Designing a Minibinder for Minor Tail Protein Z

A lone glycine, its backbone open to hydrogen bonding, lies among the arginines and lysines of our site on minor tail protein Z, from unclassified Caudoviricetes. A 94-residue minibinder meets this positively charged surface with its acid-rich second and third helices.

Target sequence: MSVTVNLDEIIKKLPTEKEARLAASRAINRASQSSRTQATKEVRKDYIIKAGRVNSIAKVRRSNSSNLEAEVNWSGEMIPLHEFRVKPKKQNNSKRRRPQVQAQISKKSGYATYKGTYIGSSGFVWKRKTVKRLPVRAILGPAVAHLLNADAVKQRIMDRAEEILDKRLEHEINRMLSK

Starting binder, our first working design: METLEERLARRLARYGWMVEALGKPSRRSRRYRVVGKDGSAAYVQLPRGASFDARQAAYADAMEELGISEDEIEEILDDLMDARDDYEEEEARR

Structure prediction before any mutation:
Amino acid sequence: MSVTVNLDEIIKKLPTEKEARLAASRAINRASQSSRTQATKEVRKDYIIKAGRVNSIAKVRRSNSSNLEAEVNWSGEMIPLHEFRVKPKKQNNSKRRRPQVQAQISKKSGYATYKGTYIGSSGFVWKRKTVKRLPVRAILGPAVAHLLNADAVKQRIMDRAEEILDKRLEHEINRMLSK
Amino acid sequence: METLEERLARRLARYGWMVEALGKPSRRSRRYRVVGKDGSAAYVQLPRGASFDARQAAYADAMEELGISEDEIEEILDDLMDARDDYEEEEARR
């Protein structure tokens, strides 16, 4: 009685190093994207801002098969006030009688009045720096980076990224092996 | 040959979503109608040559406006990322 073991068929099913690095890169990129999504969910728990706007503020550096590292960076750039809840949504600035500009940034706070400001045609809330018509400055709310400052928030973002990394790595490896 | 934009629209169709370009493109932007299964629609404007991230964000905002849950939106956007990754692999093989 003899036993023969053939490894050729098994070896064909193993991914190459190049395929393994591609799978890892795709999984890492997915985990980094999930961290961005989770951060947006965290901001929107307390703040009145569109998800797409918060997502667009994040700068994403993707990994590739040569560099298996991805980074998501939320800039310190402050968000223009009009990206939050502002009323009125538009004004006729050539008229004498116009409502005061009010804005609500946080769900927990009420509207705050922004005296001496007006809403431009682009929707931005402006204020004159002097008594002259120009120059003007845009009124800004908080930065996303500041809204994500709590340690518990950072931990939830990282936990989600790790969860997705594990799932996507398995998925990508299986996708490569089933080819 | 299918463009990335066309690939993403085809992938969205698998969920019953339709993305229709409206009118003729200008030099700067184009409007799109995003239509859900129930026929409700939201409208987005994307700059010419919009990045994948900008397009994904616009679609997410449209779906949210139409009442889709954050979890369902995330699932759909996840599949769009797979489509983009597949597209890039195909481009690299040419």

All structures and outcomes here are computed predictions, plausible but untested by experiment.

Would D78Y/D86Q make this binder better or worse at binding? Result: far worse, by prediction. In the binder's third helix, D78 forms a salt bridge with target R30, and D86 with target R26. With both neutralized, no reliable binding arrangement emerges. Lost charge pairing is a likely cause, though we cannot separate the substitutions.

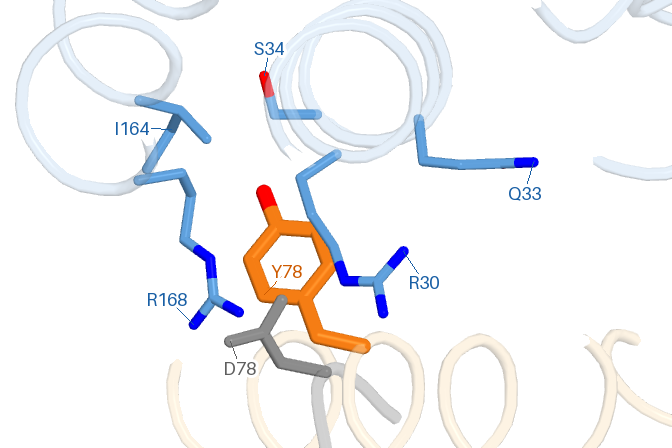
D78Y near target R30, Q33 and S34, with the old side chain gray, the new one orange and target residues blue. Each close-up shows one of several predicted models, with close polar atoms joined by dashes; the discussion ignores those that don't recur across predictions.

Does E88V enhance binding? Result: yes, predicted binding improves. Valine gives up a third-helix salt bridge to target R62 and finds no lasting partner. However, binder F52 now rests against that arginine and binder D53 pairs with it, which may explain the gain. E88V joins the working design.

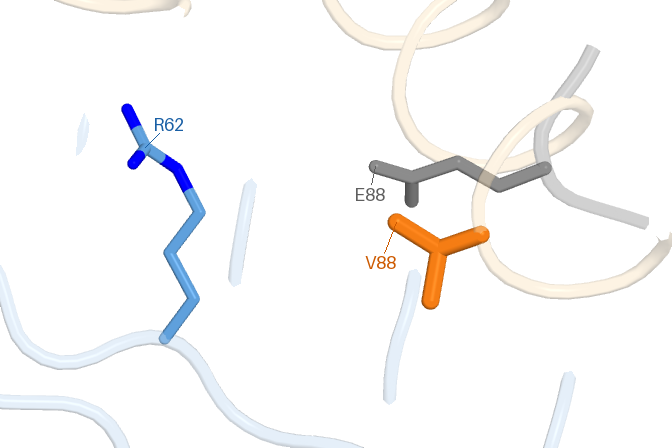
E88V beside target R62.

Compared with the working design, has E64G improved binding? Result: no, modelled binding declines sharply. The second helix loses its salt bridge to target R44, and the binder's placement becomes uncertain. Charge need not be the reason, since glycine removes the whole side chain and tends to loosen helices.

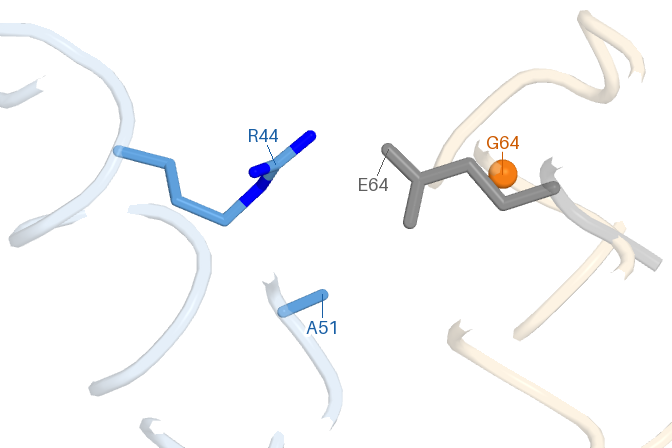
E64G near target R44 and A51.

Would F52P weaken binding or strengthen it? Result: predicted binding is much weaker. This second-helix position stops touching target R62, while binder D53 loses its bridge to that arginine and binder Q56 its hydrogen bonds. Proline lacks the aromatic face and may also distort the nearby backbone.

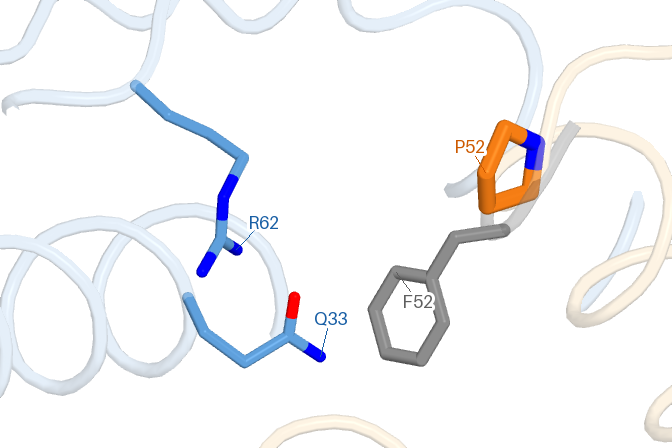
F52P near target Q33 and R62.

Does the Q56M variant enhance binding? Result: no, it greatly reduces computed binding. From the second helix, glutamine hydrogen-bonds to target Q33 and R36. Methionine is similar in size but holds neither, suggesting that the polar amide is what matters.

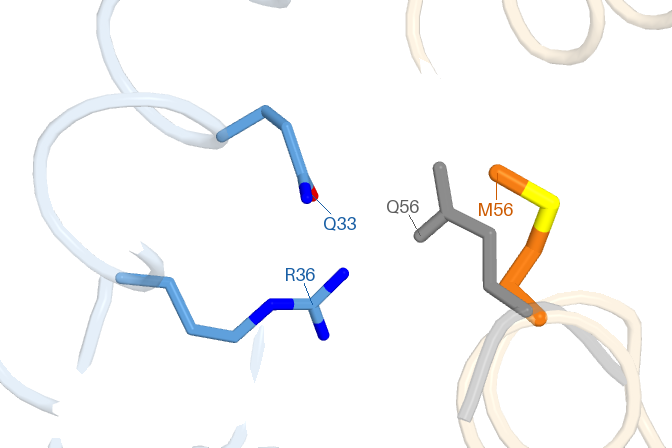
Q56M near target Q33 and R36.

Does D61Q improve on the working design? Result: no, predicted binding declines. Binder D61, in the second helix, hydrogen-bonds to the backbone of our glycine, target G52. Glutamine loses that hold, and although binder E64 picks up a bond there, a short acid at position 61 seems the better fit.

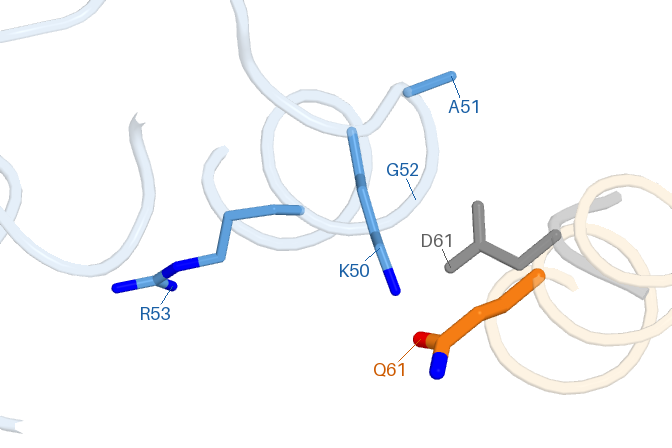
D61Q near target K50, A51, G52 and R53.

Suppose we make D82Q: better or worse? Result: far worse, in the prediction. Binder D82 reaches from the third helix to pair with target R30 and R168. With glutamine, the binder has no convincing placement, probably because a neutral amide cannot offset those neighboring positive charges.

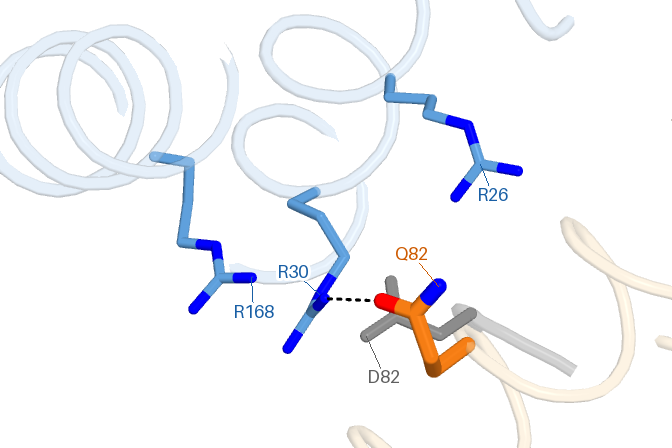
D82Q near target R26, R30 and R168.

Does E74Y/R84Y enhance binding? Result: yes, predicted binding rises greatly. Both positions lie in the third helix. Y74 trades salt bridges to target K41 and R160 for broader packing against target T37, T40, K41 and A51. Y84 still lies against target R62, but without arginine's repelling charge. Either substitution could supply the gain, and both join E88V in the working design.

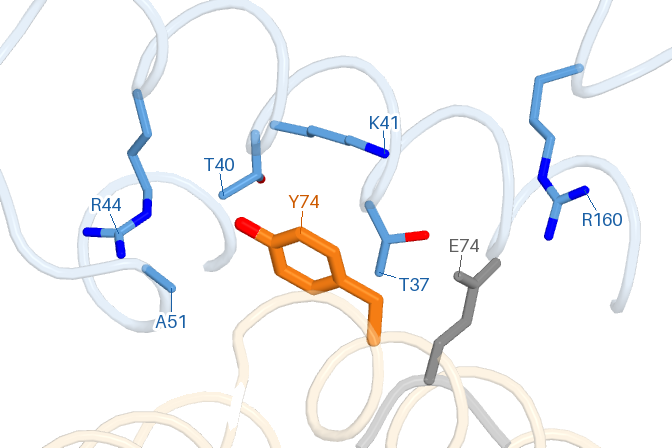
E74Y among target T37, T40, K41, A51 and R160.

Against this new working design, has A57K/D79E improved binding? Result: no, computed binding falls. In the second helix, alanine touches target G52, whereas lysine also reaches R53 and S56. Yet binder D61 loses its bond to the glycine, perhaps through crowding. Binder position 79, in the third helix, merely gives up a glancing contact with target R30.

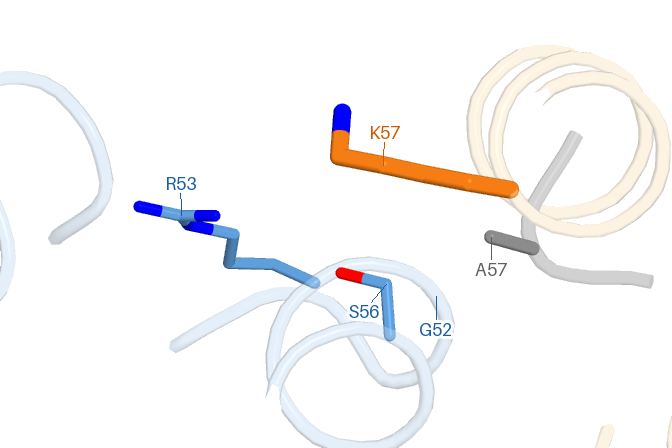
A57K near target G52, R53 and S56.

Would E64Q make binding worse or better? Result: neither, as predicted binding is about the same. Glutamine loses the salt bridge to target R44 but keeps a hydrogen bond to the backbone of target A51. So the earlier glycine probably cost something other than charge, such as helix stability. The working design keeps E64.

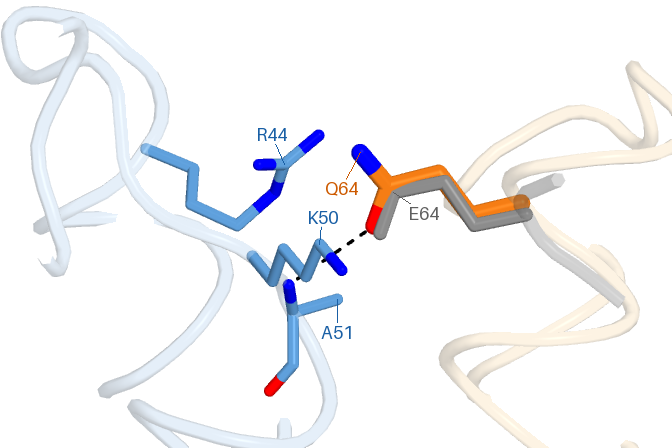
E64Q near target R44, K50 and A51.

Does Y74M/D85Y strengthen binding? Result: no, modelled binding drops steeply. Methionine keeps target T40 and K41 and adds R44, but loses T37 and A51. Further along the third helix, position 85 leaves target R26 and N29 for Q33 and R62. The whole binder shifts, and we cannot blame either substitution alone.

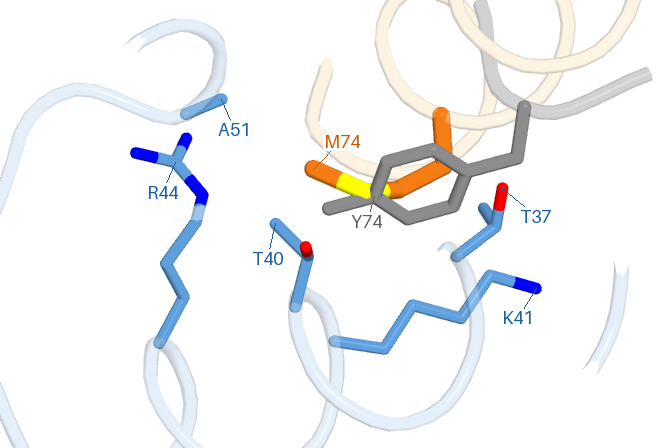
Y74M among target T37, T40, K41, R44 and A51.

Is F52Y/D78T an improvement on the working design? Result: no, predicted binding is far poorer. Binder Y52 leaves target R62 and only grazes R36. Binder T78 touches target R30 but lacks aspartate's hydrogen bonds to S34 and T37. Either loss could account for the decline.

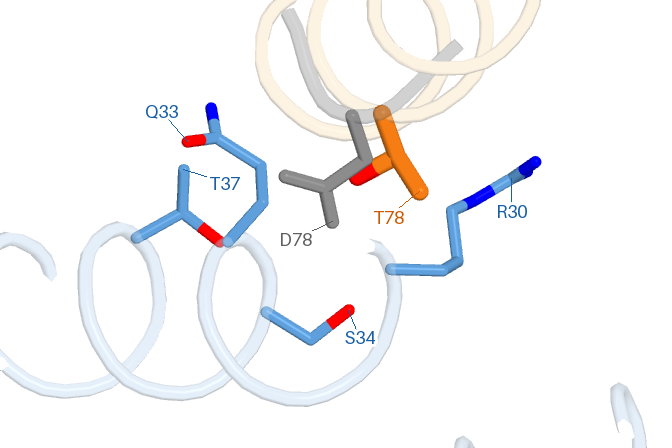
D78T near target R30, Q33, S34 and T37.

Would Y74R help binding or hurt it? Result: it is predicted to hurt. Arginine keeps target T37 and gains a hydrogen bond to Q38, but abandons the ring's other packing. It also brings positive charge close to target K41 and R160, so repulsion probably contributes.

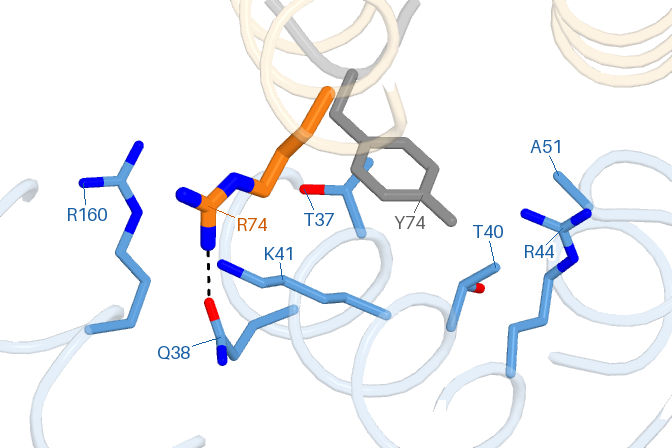
Y74R near target T37, Q38, K41 and R160.

Does Y74F/L77I enhance binding? Result: no, expected binding is essentially unaltered. Phenylalanine covers the same target residues as tyrosine, suggesting that the ring matters more than its hydroxyl. One helical turn away, position 77 exchanges packing against target T37 for a backbone hydrogen bond to target Q33. Neither substitution is kept.

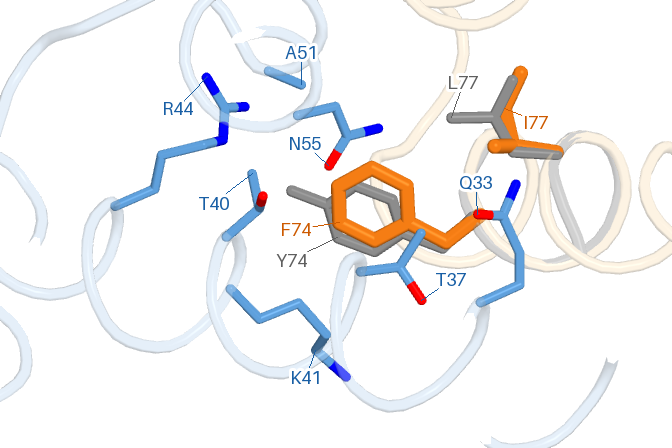
Y74F/L77I near target Q33, T37, T40, K41 and A51.

Compared with the working design, has E70K/E89H improved binding? Result: no, predicted binding declines severely. At opposite ends of the third helix, K70 loses the salt bridge to target R44 and approaches the like charge of target K107, while H89 keeps target L22 but loses R26. Both plausibly spoil the charge match.

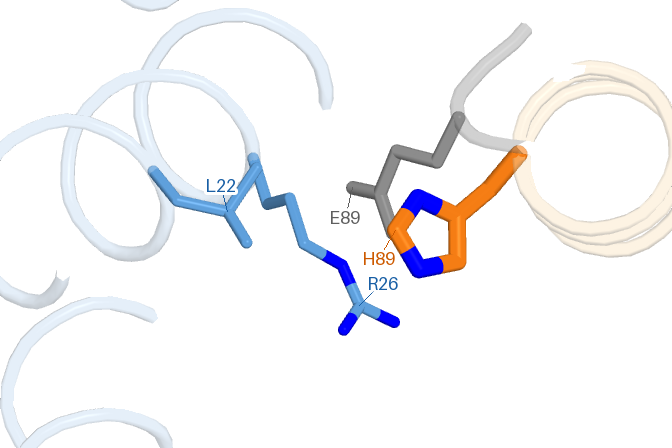
E89H near target L22 and R26.

The best design overall is therefore E74Y/R84Y/E88V, predicted to bind far better than the start, with a confidently modelled interface.

Final sequence: METLEERLARRLARYGWMVEALGKPSRRSRRYRVVGKDGSAAYVQLPRGASFDARQAAYADAMEELGISEDEIYEILDDLMDAYDDYVEEEARR

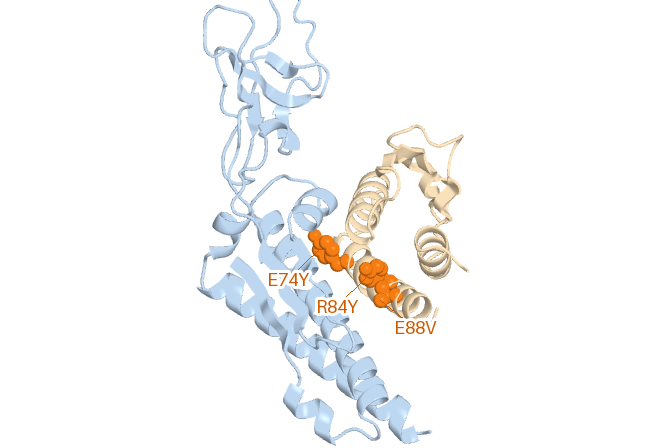
The final complex, with the target pale blue, the binder pale orange and the side chains from E74Y/R84Y/E88V as orange spheres.

What, then, does this target want? The predictions favor acids facing its basic residues, most clearly binder D82 at target R30 and R168. Binder E70, D78, D85, D86 and E89 also appear useful, though each is changed only alongside another position. On the second helix, they favor an aromatic F52 against target R62, an amide at Q56 for target R36, and a short acid at D61 for the backbone of target G52. Binder position 64 accepts glutamate or glutamine.

Within that polar framework, the predictions favor an aromatic ring at binder position 74, lying across target T37, T40, K41 and A51, together with tyrosine at binder position 84 and valine at 88. They disfavor proline at 52, glycine at 64, and new positive charge facing the target, at 74 and possibly at 57 and 70.